User: My target is a hemerythrin-like domain-containing protein from Eubacteriales: MLKLNEKYMYGVEEMDTEHAELISRAERLMEAYQKGETDSEIIRLLEYLAAYVVIHFRNEEMLLSSYGYPLLEAHRALHREFKNDVITLQNAIHAEGMTLQSRLKLTHLTTEWIDHHIGSEDKIIADYIKSKRSL

The starting design is a 76-residue minibinder: NEKRKRMKIRKRMKKKLEKAMDKGVFDFEMLLLAQKVFGGDDDDEVTEEDLEEYEEELDRLIEKNERELERERRRQ

A model of the two together, with the target as the first chain:
Amino acid sequence: MLKLNEKYMYGVEEMDTEHAELISRAERLMEAYQKGETDSEIIRLLEYLAAYVVIHFRNEEMLLSSYGYPLLEAHRALHREFKNDVITLQNAIHAEGMTLQSRLKLTHLTTEWIDHHIGSEDKIIADYIKSKRSL
Amino acid sequence: NEKRKRMKIRKRMKKKLEKAMDKGVFDFEMLLLAQKVFGGDDDDEVTEEDLEEYEEELDRLIEKNERELERERRRQ
Repeated sequence: MLKLNEKYMYGVEEMDTEHAELISRAERLMEAYQKGETDSEIIRLLEYLAAYVVIHFRNEEMLLSSYGYPLLEAHRALHREFKNDVITLQNAIHAEGMTLQSRLKLTHLTTEWIDHHIGSEDKIIADYIKSKRSL
Repeated sequence: NEKRKRMKIRKRMKKKLEKAMDKGVFDFEMLLLAQKVFGGDDDDEVTEEDLEEYEEELDRLIEKNERELERERRRQ
């Protein structure tokens, strides 16, 4: 189990609060998956996570816009790619149920997103915001 | 002013979505609605009237699923 509050806490309260919620939801999903909970429960948890993802990305983009982040559009592009991947996965599961291919993609999206996006991309923008606040 | 109203509506809808998740009545249709409300790149493309309509639809979905959950409990 990850120690997520310390590793992904960057000192920007607005971001840290939402990241904690997203990480908690992702952990619950992966925990349910690893314990072999029902497909319907895993699907429900993925739907919850997907809803929080779109809410979080919007709030983060608005925050960055308010500070004039120079690479905002590049960051939005990363968000769009992830949102589209989650939507595609959700549509496939809704049409076909939980297949082996869907399980592999779910695991990949959930683990890669936390480690790569929150762990590196969001650290960069948090450092930018902190630099603007200290001036 | 119009931006503040849209923000307030979105905050209400976020809370309603969270309650639906806690009650176990959140479903795929509510996810699609969340994507319309929160998923766009430009705040100006979704009007206050659009958000009011989406909130009404969210309320209908929640009520429908709450009634369905109650019927399921009575059958068992």

How does it sit on the target?

Reply: The structures here are modeled, so every binding effect is a prediction, not a measurement. The binder lies across the target's helices. From its first helix, Arg10, Lys14 and Met21 touch target Arg58, Ile55 and Tyr48 respectively. Phe26, in a loop, rests against target Glu47, Tyr48 and Ala51. The second helix contributes Phe28, Leu31, Gln35 and Phe38, and in the next loop Asp41 and Asp43 form salt bridges with target Arg80 and Arg58.

User: What's Phe26Lys/Phe38Tyr likely to do to binding?

Reply: Likely diminish it greatly. Phe26 covers the patch around target Tyr48, and Phe38 meets target Val54, Ile55 and Arg58. Lysine may replace the first ring poorly, but the variant has no reliable placement, so neither mutation can be singled out. The starting design remains the current lead.

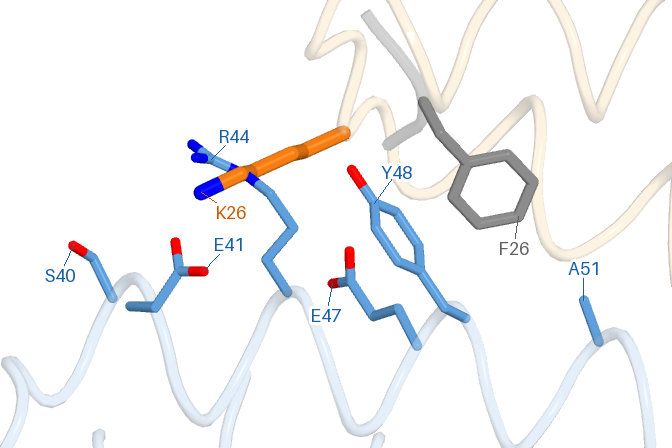
Phe26Lys is overlaid on the earlier pose near target Glu47, Tyr48 and Ala51, with the old side chain gray, the new one orange and target residues blue. These views use one predicted model apiece and draw its polar contacts as dashes; the text follows the consensus of the predictions, so the two can differ.

User: Tell me what Arg10Glu does to affinity for the target.

Reply: It sharply lowers predicted affinity. Arg10 lies against target Arg58 despite their like charges, and glutamate makes a salt bridge there instead. However, binder Gly40 loses its backbone hydrogen bond to that same arginine, so the new pairing may come at the loop's expense.

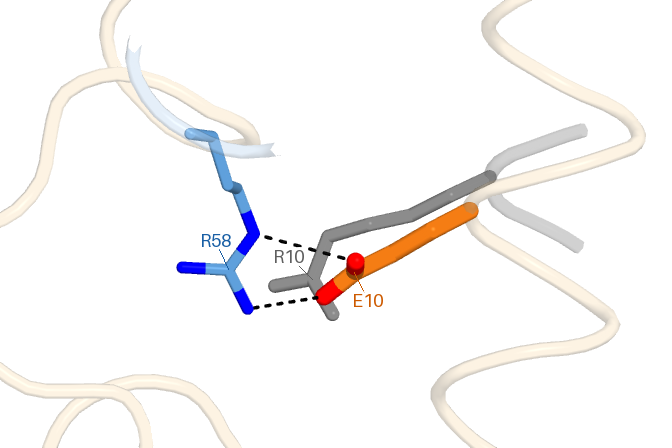
Arg10Glu is shown beside target Arg58.

User: If you tried Asp41Lys, what outcome would you anticipate?

Reply: A steep predicted decline. Asp41 sits near the like-charged target Glu61 but pairs with target Arg80. The variant cannot be placed with confidence, plausibly because lysine turns that pairing into repulsion.

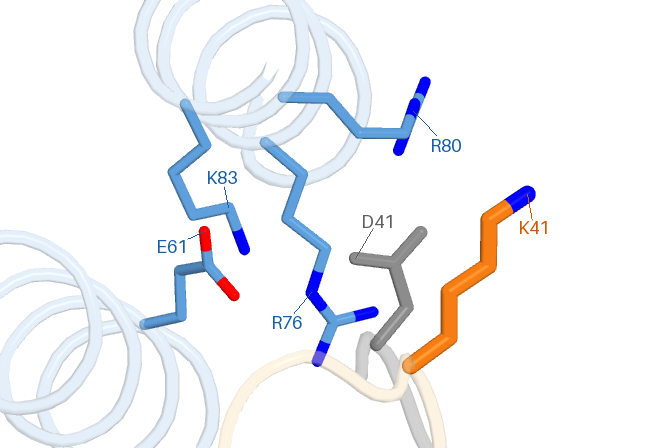
Asp41Lys is shown with target Glu61, Arg76, Arg80 and Lys83.

User: Does the Lys14Arg/Phe26Tyr variant still hold onto the target as well as before?

Reply: No, it is predicted to hold on far less well. Lys14 touches target Ile55, and Phe26 the patch around target Tyr48. Both mutations are conservative, yet no dependable pose emerges, and the contacts don't explain why.

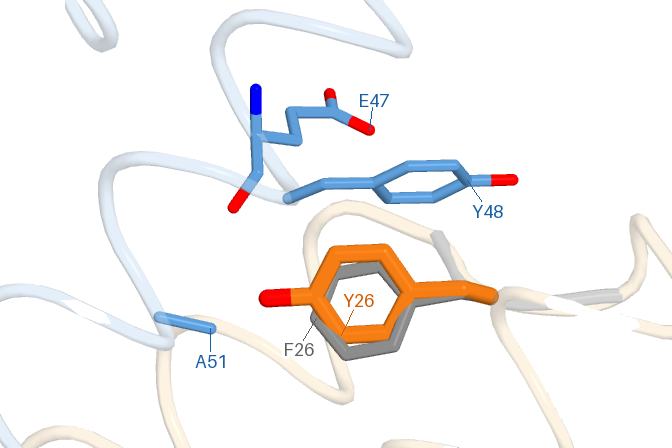
Phe26Tyr is overlaid on the earlier pose beside target Glu47, Tyr48 and Ala51.

User: What's Met21Trp/Phe28Ser likely to do?

Reply: Likely weaken binding severely. Met21 lies against target Tyr48, and Phe28 against target Gln90 and His94. Tryptophan may crowd one site while serine leaves the other bare, though there is no trustworthy pose to check.

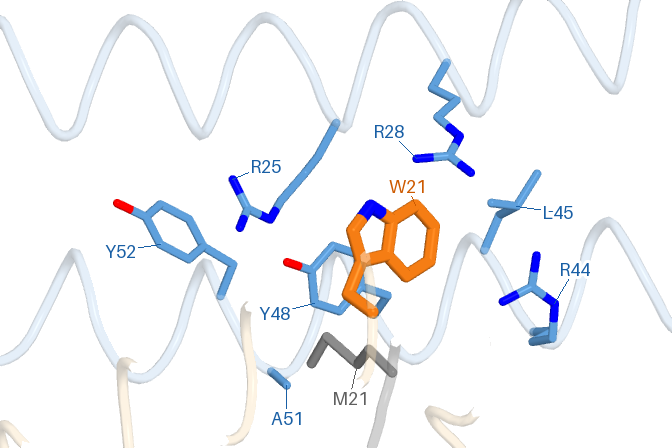
Met21Trp is shown with target Arg25, Tyr48, Ala51 and Tyr52.

User: Tell me what Phe28Tyr/Leu32Gln does to affinity.

Reply: It raises predicted affinity, and this design becomes the current lead. Tyr28 keeps the ring against target Gln90 and His94 and adds a hydrogen bond to target Asn91. Position 32 makes no consistent target contact before or after. A hydroxyl suits this polar patch and is a plausible reason for the gain, but the mutations aren't tested separately.

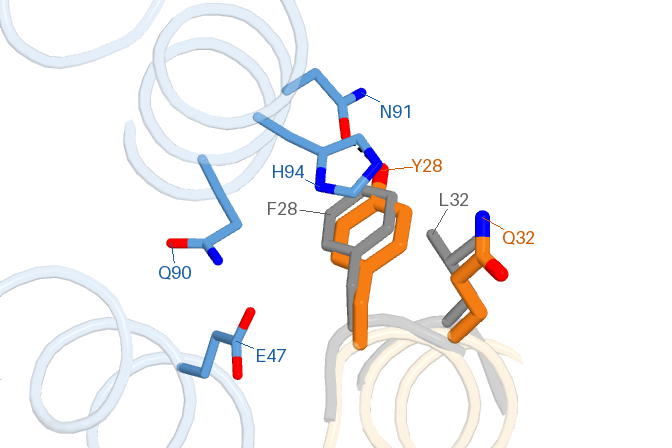
Phe28Tyr/Leu32Gln is shown with target Gln90, Asn91 and His94.

User: What would you anticipate from Met21Val/Tyr28Gln?

Reply: A large decline in modeled binding, with no convincing pose. Met21 has both side-chain contact and a backbone hydrogen bond with target Tyr48. Valine is shorter and less suited to helices, while glutamine gives up the ring against target His94. Either could matter.

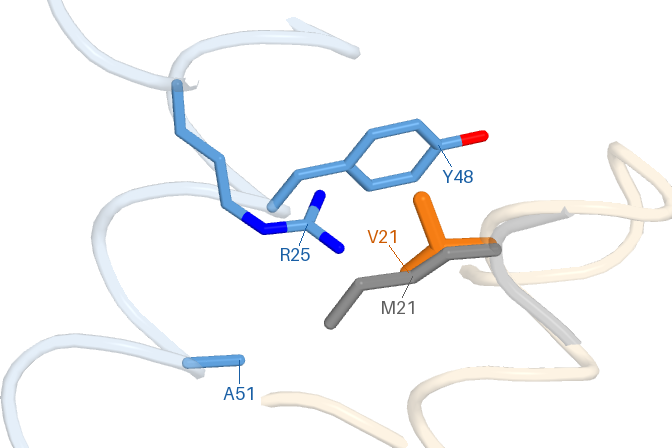
Met21Val is overlaid on the earlier pose near target Arg25, Tyr48 and Ala51.

User: Does Tyr28Lys/Leu31Phe hold on as well as the current lead?

Reply: No, its predicted hold is much weaker and its placement uncertain. Leu31 fits among target Glu47, Ala50, Ala51 and Gln90, where phenylalanine may be too bulky. A flexible lysine may also fail to reproduce Tyr28's packing.

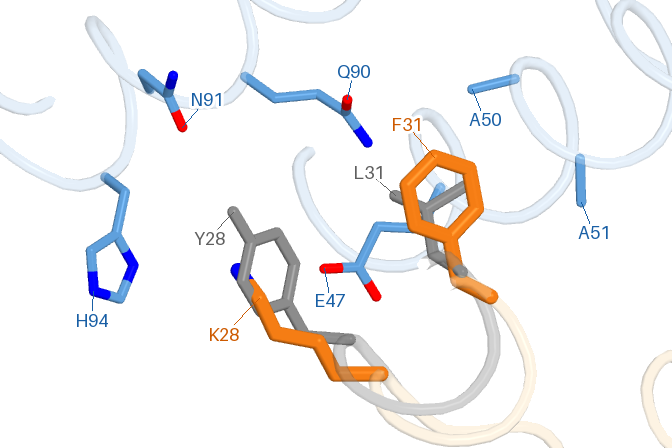
Tyr28Lys/Leu31Phe is shown with target Ala50, Ala51, Gln90 and His94.

User: What's the likely effect of Tyr28Ser/Ala34Phe?

Reply: Likely much poorer binding. Ala34 only grazes target Val54 and Ala51, but that needn't mean there is room for a ring, and serine removes most of Tyr28's contact surface. Without a settled pose, both explanations are tentative.

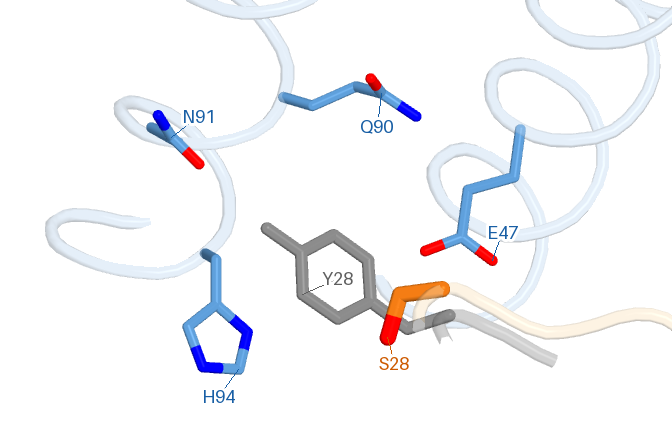
Tyr28Ser is shown with target Gln90, Asn91 and His94.

User: Tell me what Gln35Tyr does to affinity.

Reply: It raises computed affinity and joins the current lead. Gln35 touches only target Ile87. Tyrosine keeps that contact, reaches target Ala50 and Val54, and hydrogen-bonds to target Gln90, apparently filling a hydrophobic patch with a polar rim. Elsewhere, binder Glu18 and Met21 gain contact with target Tyr52, while Phe26 loses contact with target Ala51.

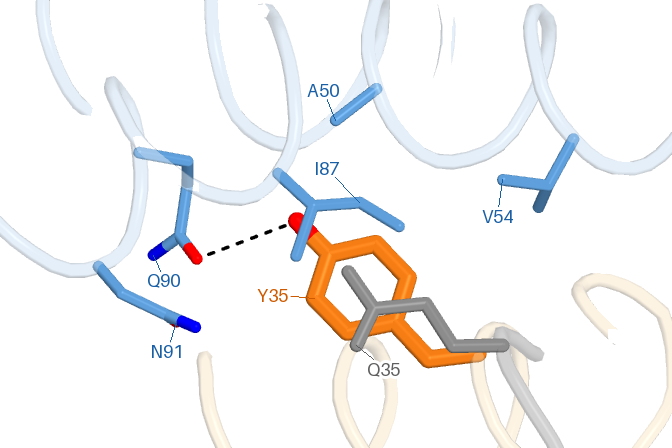
Gln35Tyr is shown with target Ala50, Val54, Ile87 and Gln90.

User: If you tried Lys14Arg/Tyr28Leu, what would you expect?

Reply: A large predicted decline. Arg14 stays against target Ile55 and adds a salt bridge to target Glu18. Leu28, however, only brushes target Glu47 and His94, with no bond to target Asn91. Phe26 regains target Ala51, but Leu31 loses target Gln90, and contacts with target Tyr52 thin out. Losing the tyrosine looks costly, though Arg14 may share the blame.

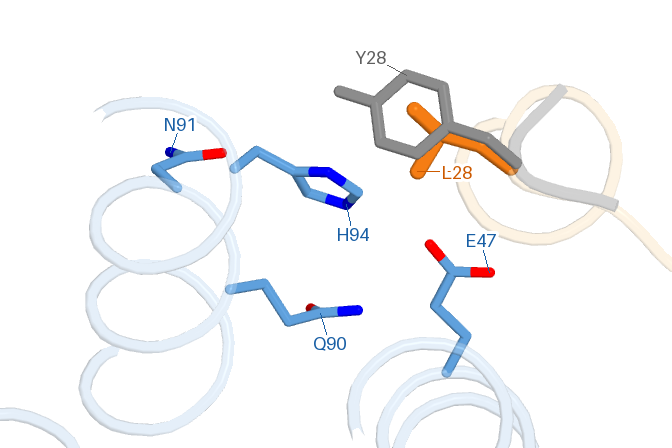
Tyr28Leu is shown with target Glu47, Gln90, Asn91 and His94.

User: Does Met21Glu/Tyr28Lys still hold on as well?

Reply: No, it is expected to hold on far less well, and no clear binding arrangement appears. Met21 lies against target Tyr48 and Tyr52, aromatic neighbors that probably compensate poorly for burying a charge. Tyr28's ring is also gone again.

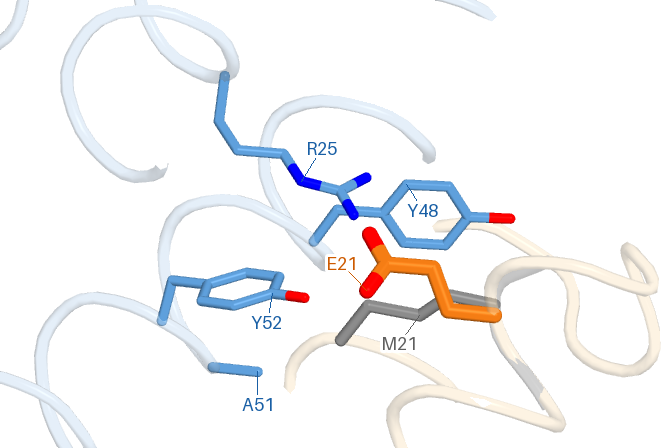
Met21Glu is overlaid on the earlier pose near target Tyr48 and Tyr52.

User: What's Arg10Lys/Tyr35Ala likely to do to binding?

Reply: Likely reduce it substantially. Lysine keeps the charge beside target Arg58 but lacks arginine's flat end, and alanine is presumably too small to span target Ala50, Val54 and Ile87. The pose is too uncertain to show the new contacts.

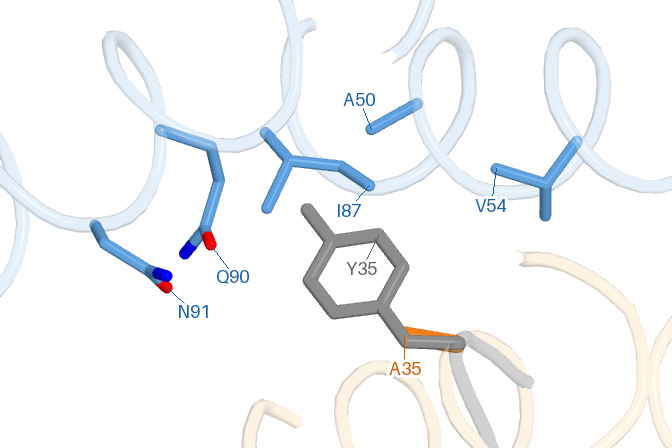
Tyr35Ala is overlaid on the earlier pose near target Ala50, Val54 and Ile87.

User: Tell me how Lys14Glu/Tyr35Lys affects affinity.

Reply: Predicted affinity falls steeply, with no reliable pose. The pair reverses a charge beside target Ile55 and puts a charge into Tyr35's largely hydrophobic site. The latter looks chemically unfavorable, but this design alone can't separate them.

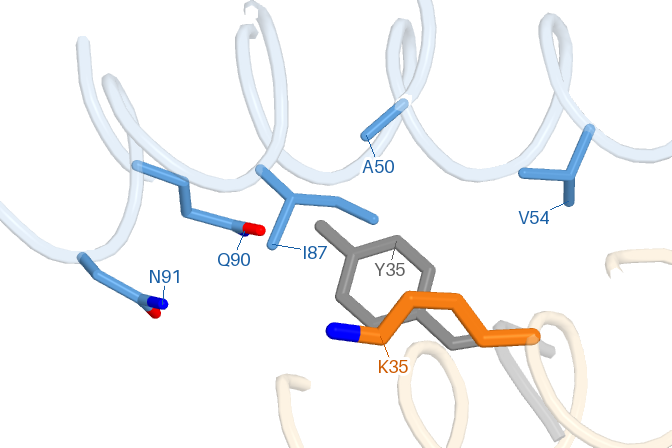
Tyr35Lys is shown with target Ala50, Val54, Ile87 and Gln90.

User: What outcome would you anticipate for Glu18Leu/Phe38Tyr in the binder?

Reply: A predicted improvement, so both enter the current lead. Leu18 gives up glutamate's hydrogen bond to target Tyr52 but keeps the packing, now with a nonpolar side chain. Tyr38 still covers target Val54, Ile55 and Arg58, and adds a backbone hydrogen bond with that arginine.

Binder Lys14 now pairs with target Glu18, Phe26 regains target Ala51, and Gly40 bonds to target Arg58, although Met21 leaves target Tyr52. The whole interface may be seated better, and neither mutation can take sole credit.

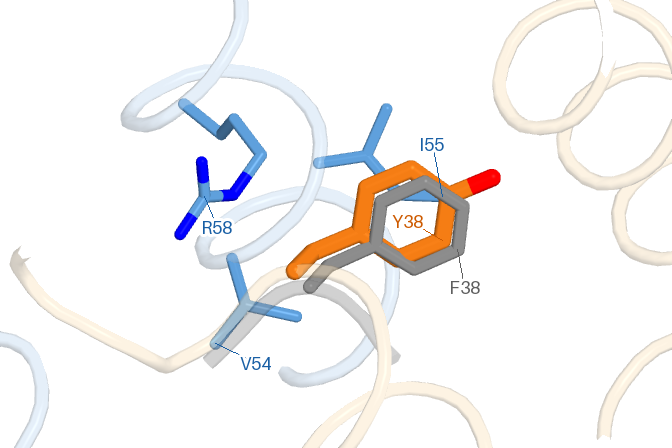
Phe38Tyr is shown with target Val54, Ile55 and Arg58.

User: Does a variant with only Lys14Glu hold on as well as before?

Reply: Yes, about as well in the prediction, and the current lead keeps Lys14. Glutamate still touches target Ile55, but faces a like charge at target Glu18 instead of forming a salt bridge, and Tyr38 loses its backbone bond. A new hydrogen bond to target Asn59 may compensate. This suggests Tyr35Lys is the main problem in the earlier pair, though the background differs.

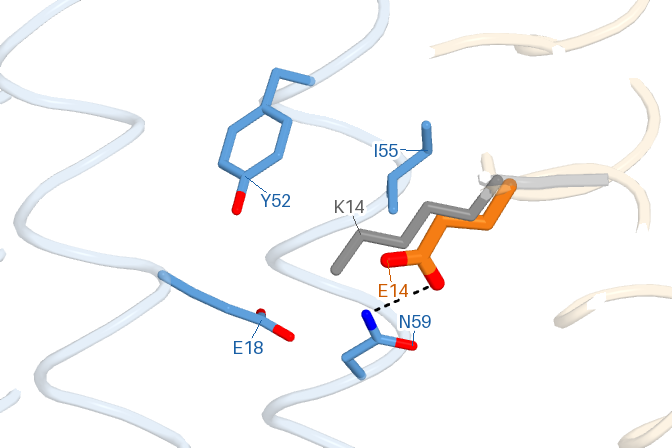
Lys14Glu is shown with target Glu18, Ile55 and Asn59.

User: What's Gly24Asp/Leu61Gln likely to do?

Reply: Likely diminish binding greatly. Gly24 just skims target Tyr48, whereas aspartate hydrogen-bonds to it and forms a salt bridge with target Arg44. Position 61 has no lasting target contact either way, and Arg10 stops packing against target Arg58. These contacts hardly explain so large a drop. Replacing a loop glycine or a third-helix leucine might disturb the binder's own fold.

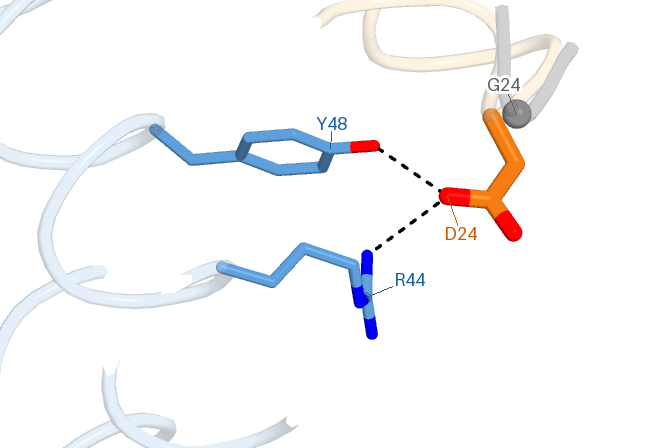
Gly24Asp is shown with target Arg44 and Tyr48.

User: Which design comes out best overall?

Reply: The one carrying Glu18Leu/Phe28Tyr/Leu32Gln/Gln35Tyr/Phe38Tyr, which has a confidently modeled interface and is predicted to bind far better than the start: NEKRKRMKIRKRMKKKLLKAMDKGVFDYEMLQLAYKVYGGDDDDEVTEEDLEEYEEELDRLIEKNERELERERRRQ

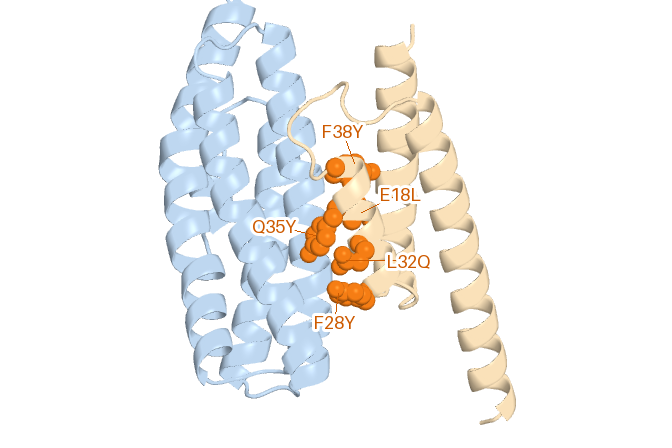
The whole final complex has the target in pale blue and the binder in pale orange, with side chains that differ from the start as orange spheres.

User: So what does this target want from a binder?

Reply: The predictions favor aromatic rings with polar tips along the second helix: Tyr28 at target Gln90, Asn91 and His94, Tyr35 across target Ala50, Val54 and Ile87, and Tyr38 at target Val54, Ile55 and Arg58. Only Tyr35's benefit is isolated. Nonpolar Leu18, Met21, Phe26 and Leu31 cover the target from Glu47 to Tyr52, while the loop's Gly39, Gly40, Asp41 and Asp43 engage target Lys83, Arg58 and Arg80.

They disfavor charge reversal at binder positions 10 and 41, although position 14 tolerates it. Paired mutations also argue against removing the rings at 28 and 35 or putting charges at 21 and 26. A new salt bridge is no assurance of better predicted binding, especially when existing contacts are lost along with it.